Mutating a minibinder against Harpellales thioredoxin

The target is thioredoxin from Harpellales.

Target sequence: MSKLVAVNSVEEFHKVVNEGELVVVDFYAKWCGPCRLMMPKVEKFSKEFDTVKFIKVDVDENETIASSVGISAMPTFKFYKGGNIIDEVVGVNPGQLKTKIIEYMD

Starting binder: SLRAEFRRIARENGPREAIRELFRVQRRVQRSNDREIRRAARDGSVTEEEAARTRAEFPRIFLRELAAAIEDAGVDPEMLEIFRRRSRRLLR

All structures and outcomes here are computed predictions, untested by experiment.

The first mutant is Arg39Leu+Glu50Gln. On binder helix 2, Arg39 hydrogen-bonds to the target's Asn93 and Val92 backbone; on helix 3, Glu50 forms a salt bridge with target Lys41. The mutant ranks far lower and is dropped. Leu39 has no stable partner, Gln50 only grazes target Leu37 and Lys41, and binder Glu36 loses its hydrogen bond to target Val92. Lost polar contacts are the likely cause, though neither mutation is isolated.

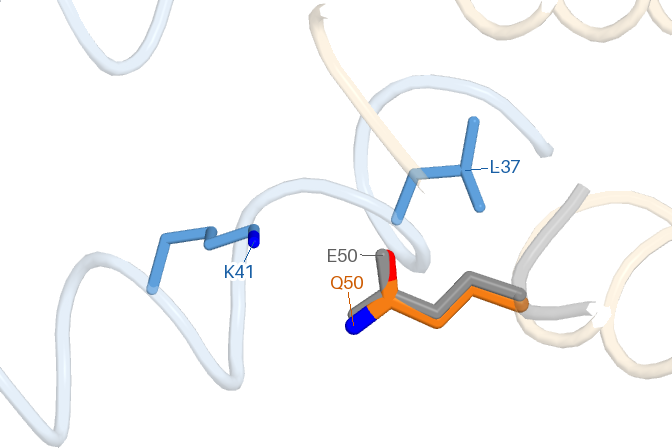
Glu50Gln near target Leu37 and Lys41, with the old side chain gray, the new one orange and target residues blue. Here and below, any dashes link polar atoms that lie close in one sampled model; the text follows the consensus of the predictions, so the two can differ.

Leu2Met+Ile37Leu changes a helix 1 leucine resting on target Trp31 and a helix 2 isoleucine covering target Gly33, Pro34 and Leu37. Predicted affinity decreases. Met2 makes no lasting contact, and the new leucine keeps only target Pro34. Both replacements are hydrophobic, so shape probably matters at one or both sites.

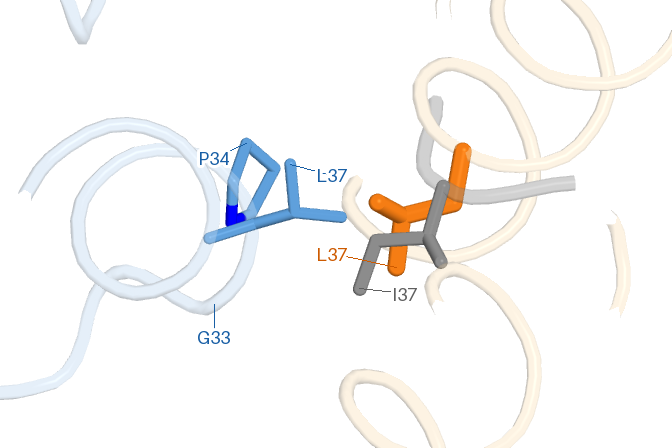
Ile37Leu beside target Gly33, Pro34 and Leu37.

Glu65Arg reverses a helix 3 charge lying against target Lys30 and Trp31. It underperforms in silico. Arginine trades those contacts for a salt bridge with target Asp60, apparently a poor exchange, and may be repelled by the lysine.

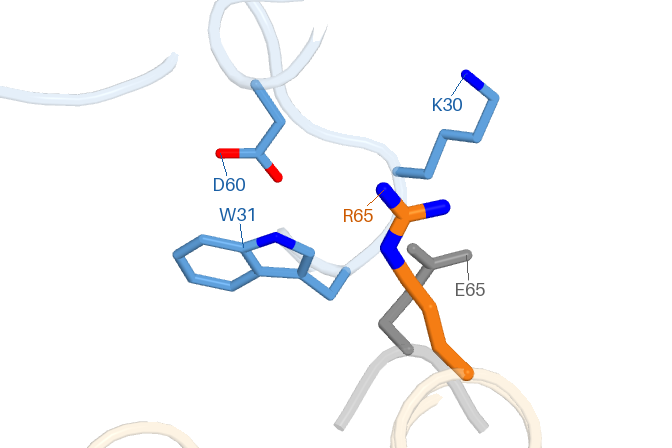
Glu65Arg with target Lys30, Trp31 and Asp60.

Ala4Gly removes a helix 1 methyl group that has no regular target contact. The ranking is about the same, and alanine stays. Glycine also finds no partner, suggesting that this position contributes little.

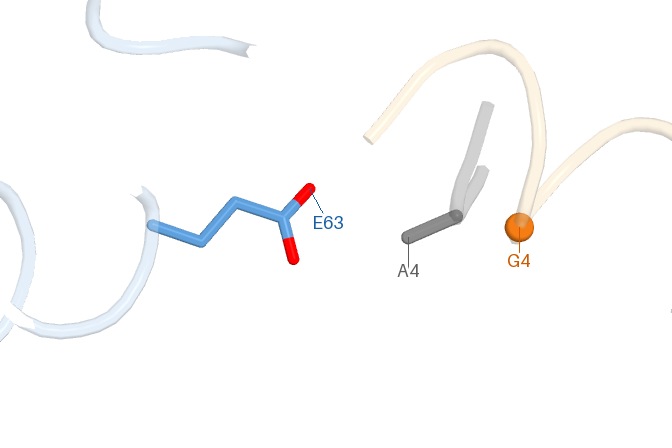
Ala4Gly near target Glu63.

Phe62Asp replaces a helix 3 ring that sits against target Trp31. The mutant is predicted to bind worse. Aspartate only brushes target Lys30 and Trp31; a short, charged side chain is probably poor cover for the broad indole ring.

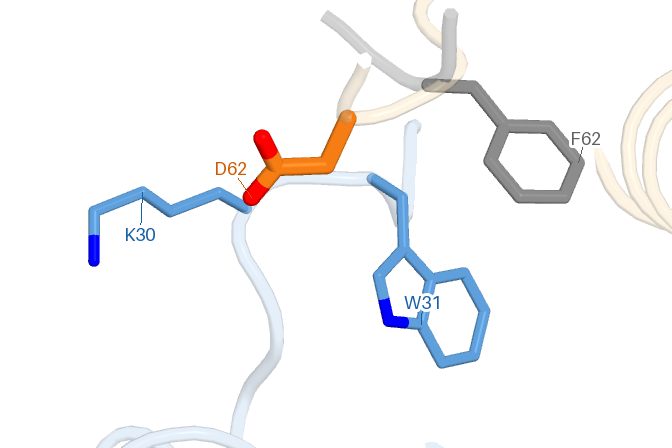
Phe62Asp by target Lys30 and Trp31, with the old binder overlaid on the new pose.

Ser1Met+Ile70Gln is also made on the starting design. The binder's N-terminal Ser1 touches and hydrogen-bonds to target Glu63, while Ile70 in helix 3 has no stable target contact. This mutant ranks higher and becomes the best design so far. Met1 settles against target Val59, binder Leu2 gains a backbone hydrogen bond to target Asp60, and binder Arg7 forms a salt bridge with target Glu63. Gln70 stays off the interface. A better-seated N-terminus is a plausible reason, but the two mutations are not tested separately.

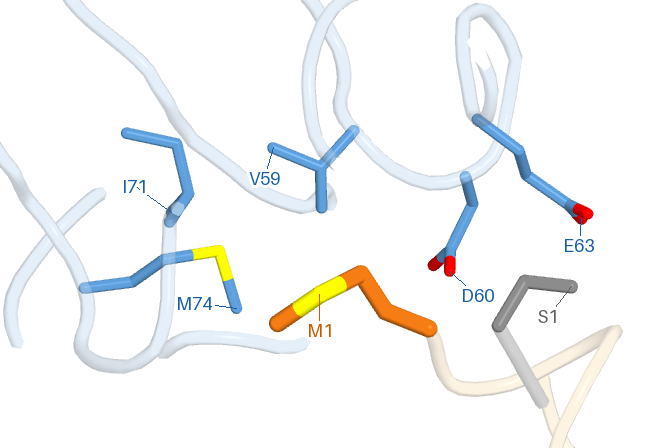
Ser1Met among target Val59, Asp60, Glu63, Ile71 and Met74.

On this new background, Arg3Met+Ser45Asn alters a helix 1 arginine touching target Asp60 and a loop serine touching target Pro94. The result is a predicted loss. Asn45 contacts target Val92, Asn93 and Pro94 and hydrogen-bonds to the valine's backbone. However, Met3 disengages, and the new contacts of binder Met1, Leu2 and Arg7 disappear, which may outweigh anything the loop gains.

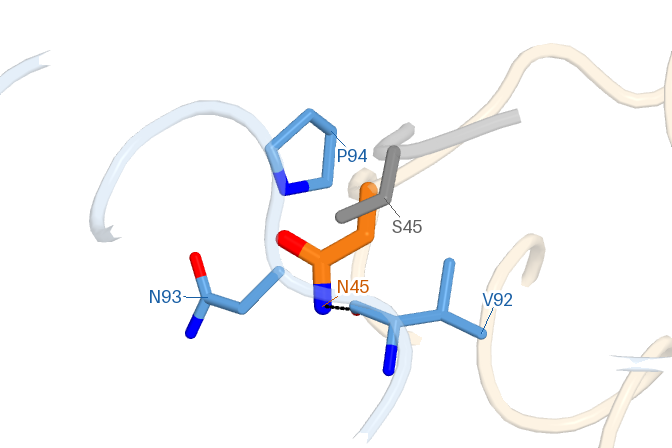
Ser45Asn beside target Val92, Asn93 and Pro94.

Arg3Ser changes only the arginine that lies against target Asp60. Predicted affinity decreases. Serine makes a backbone hydrogen bond to that aspartate but lacks the packing. A long, positive side chain probably suits the target's acidic patch of Asp60, Glu61 and Glu63.

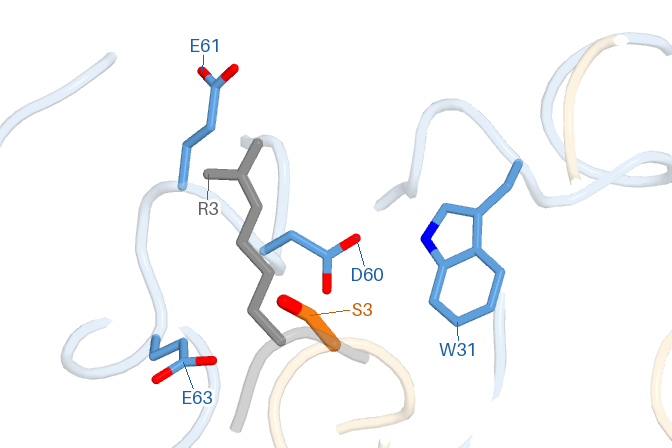
Arg3Ser with target Trp31, Asp60, Glu61 and Glu63.

Ile37Val+Thr54Ala shortens side chains on helices 2 and 3. Both touch target Gly33 and Leu37, and the isoleucine also reaches target Pro34. The mutant probably ranks lower and is not kept. Each new residue retains only target Leu37, so the smaller groups may leave this surface underfilled.

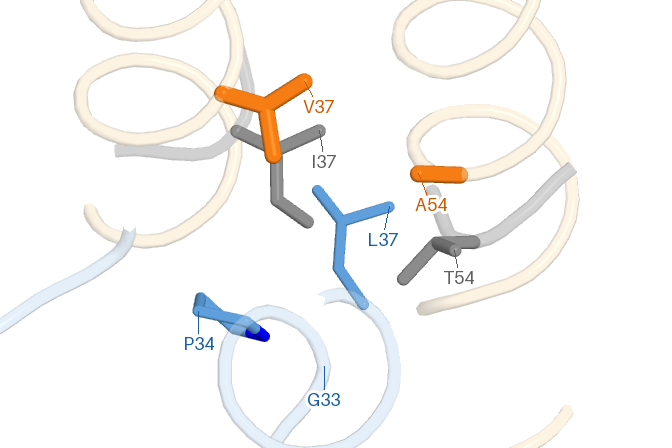
Ile37Val+Thr54Ala by target Gly33, Pro34 and Leu37.

Asn33Gln lengthens a helix 2 amide that hydrogen-bonds to the target's Gly33 backbone and rests on its Pro34. It outperforms the best design so far in silico and is carried forward with Ser1Met+Ile70Gln. Glutamine keeps both contacts. Elsewhere, binder Arg3 gains a backbone hydrogen bond to target Asp60, and binder Glu50 loses its salt bridge with target Lys41. The extra reach may let the binder settle better, though the contacts offer no clear explanation.

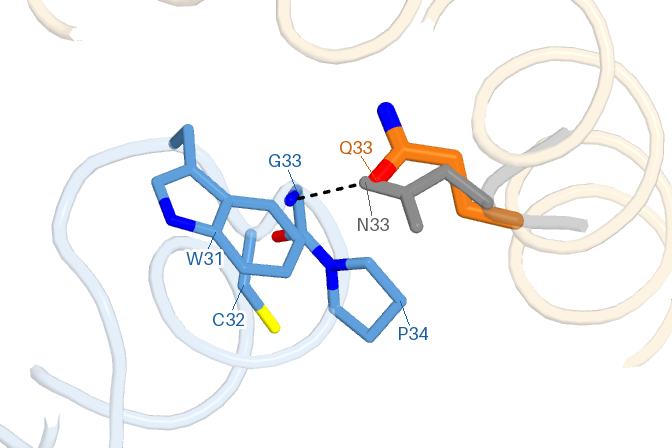
Asn33Gln alongside target Trp31, Cys32, Gly33 and Pro34.

Next is Ala4Gly+Glu65Tyr. Binder Ala4 now grazes target Glu63, and binder Glu65 still lies against target Lys30 and Trp31. The pair is predicted to bind worse. Tyrosine keeps target Trp31 and hydrogen-bonds to target Asp60 but leaves the lysine, while binder Met1 and Leu2 lose their backbone bonds to that aspartate. Since Ala4Gly alone is neutral on the starting design, tyrosine is the likelier cause, perhaps by competing with the N-terminus.

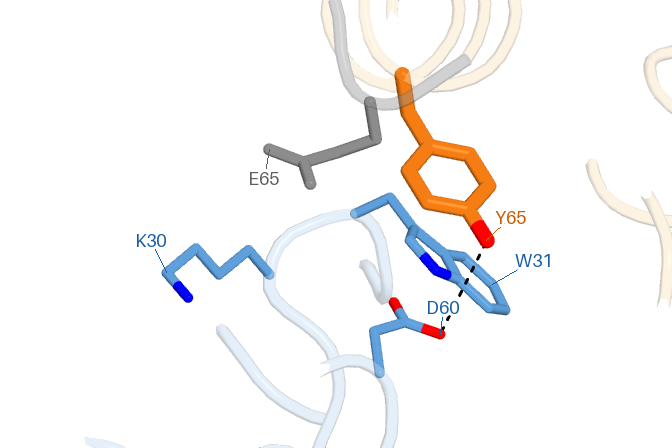
Glu65Tyr with target Lys30, Trp31 and Asp60.

Ala4Ser adds a hydroxyl to the alanine skimming target Glu63. Predicted affinity is essentially unchanged, so alanine remains. Serine touches the glutamate just as lightly, as would be expected at the rim of the interface.

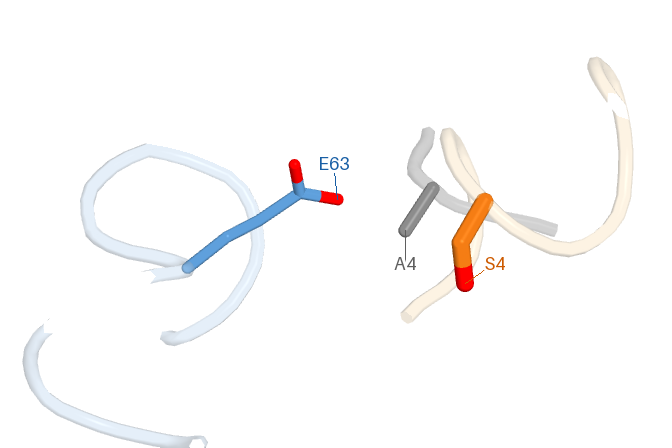
Ala4Ser near target Glu63.

In Leu2Glu+Ala40Val, the original leucine covers target Trp31 and bonds through its backbone to target Asp60, while the helix 2 alanine meets target Val92. A large predicted loss follows. Val40 keeps the alanine's contact, but Glu2 comes away, and binder Met1 loses target Val59, Asp60 and Ile71. Placing a negative charge near the acidic patch plausibly dislodges the N-terminus, although Val40 may contribute to the loss.

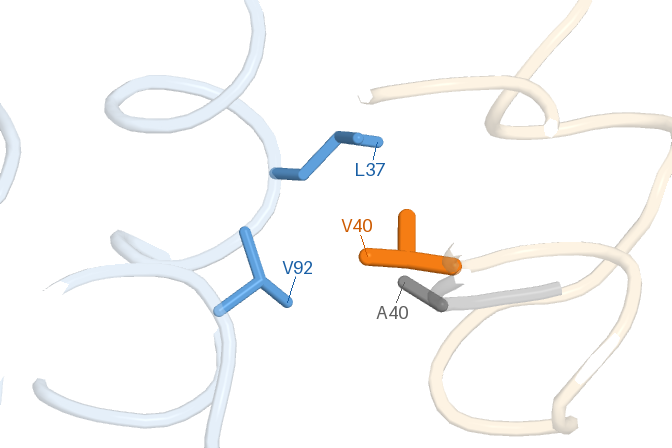
Ala40Val beside target Leu37 and Val92.

Ile61Phe enlarges a helix 3 residue touching target Trp31 and Arg36. It ranks about level and is not adopted. The ring keeps only the arginine contact, suggesting some latitude in hydrophobic shape here.

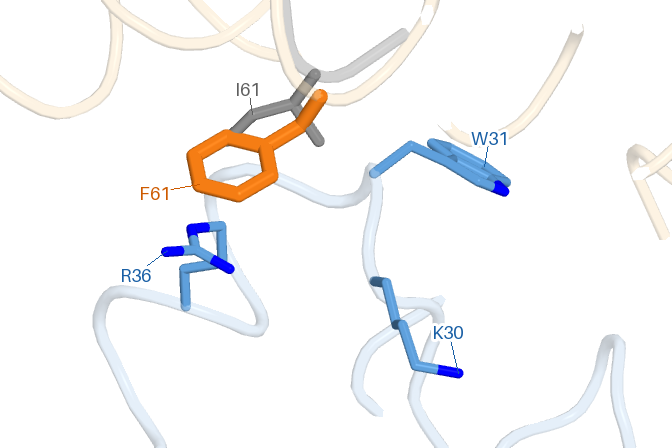
Ile61Phe with target Lys30, Trp31 and Arg36.

Arg3Leu+Ile61Met changes that same isoleucine along with binder Arg3, which meets target Asp60 through packing and a backbone hydrogen bond. The mutant underperforms by a wide margin in silico. Leu3 preserves both interactions, Met61 keeps only target Arg36, and binder Leu2 loses its bond to target Asp60. These shifts hardly explain so large a drop; the missing positive charge may matter, but neither mutation is isolated.

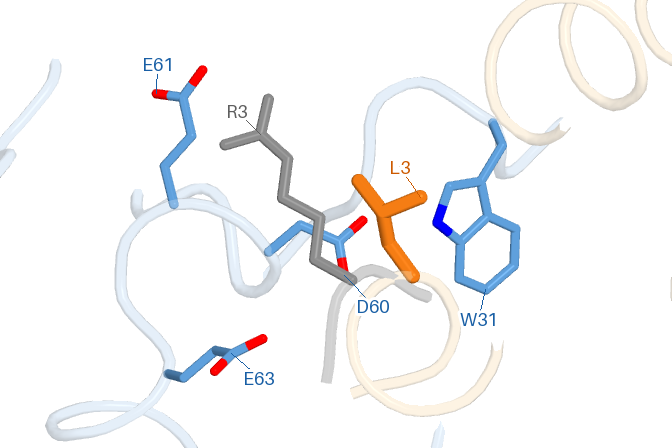
Arg3Leu among target Trp31, Asp60, Glu61 and Glu63.

Ala4Gln+Val46Thr replaces the alanine at the edge of target Glu63 and a loop valine against target Leu37. There is no clear predicted change, and neither mutation is kept. Gln4 remains peripheral, and threonine, similar in shape to valine, preserves the packing, which probably explains the tolerance.

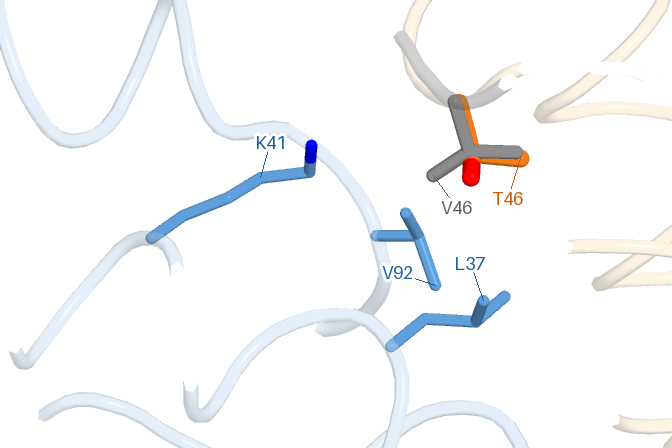
Val46Thr near target Leu37, Lys41 and Val92.

Glu36Arg reverses the charge of a helix 2 residue that touches target Pro34 and Val92 and hydrogen-bonds to the latter's backbone. It ranks lower. Arginine keeps the proline contact and bonds to the target's Met74 backbone, but leaves the valine. A carboxylate can accept a backbone hydrogen bond where arginine's side chain cannot, which may favor glutamate here.

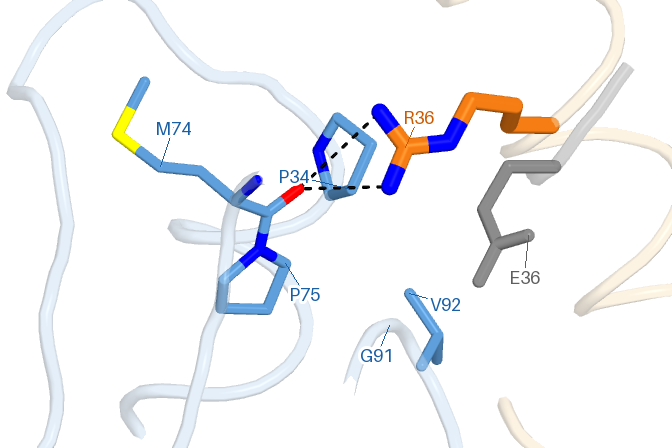
Glu36Arg with target Pro34, Met74, Pro75, Gly91 and Val92.

The best design overall carries Ser1Met+Asn33Gln+Ile70Gln. It ranks far higher than the start, and its interface is predicted with confidence.

Final binder: MLRAEFRRIARENGPREAIRELFRVQRRVQRSQDREIRRAARDGSVTEEEAARTRAEFPRIFLRELAAAQEDAGVDPEMLEIFRRRSRRLLR

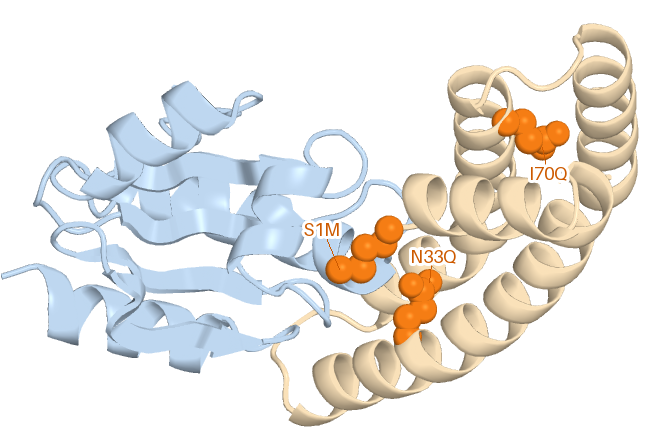
The final complex, with the target pale blue, the binder pale orange and side chains that differ from the start as orange spheres.

The predictions favor a binder that covers the target's Trp31, Gly33, Pro34 and Leu37 with well-fitted, largely nonpolar side chains. Binder Leu2, Val29, Ile61 and aromatic Phe62 surround the tryptophan, while binder Ile37 and Thr54 cover the helix that follows it. At binder position 33, glutamine is preferred to asparagine for bonding to the target's backbone.

Around this core, they favor an N-terminus held against target Asp60, with hydrophobic Met1 on target Val59 and Ile71, and the binder's positive Arg3 and Arg7 at the acidic patch. They also favor keeping binder Glu65 beside target Lys30, and binder Glu36 and Arg39 hydrogen-bonded to the target's Val92 backbone.

Binder positions 4, 46 and 61 tolerate some variation, and the salt bridge to target Lys41 appears dispensable. In the binder, the predictions argue against acidic residues at 62 and probably 2, reversed charges at 36 or 65, removing Arg3 and, less certainly, shrinking 37 and 54 together. A new hydrogen bond or salt bridge is no assurance of a predicted gain when it displaces these contacts.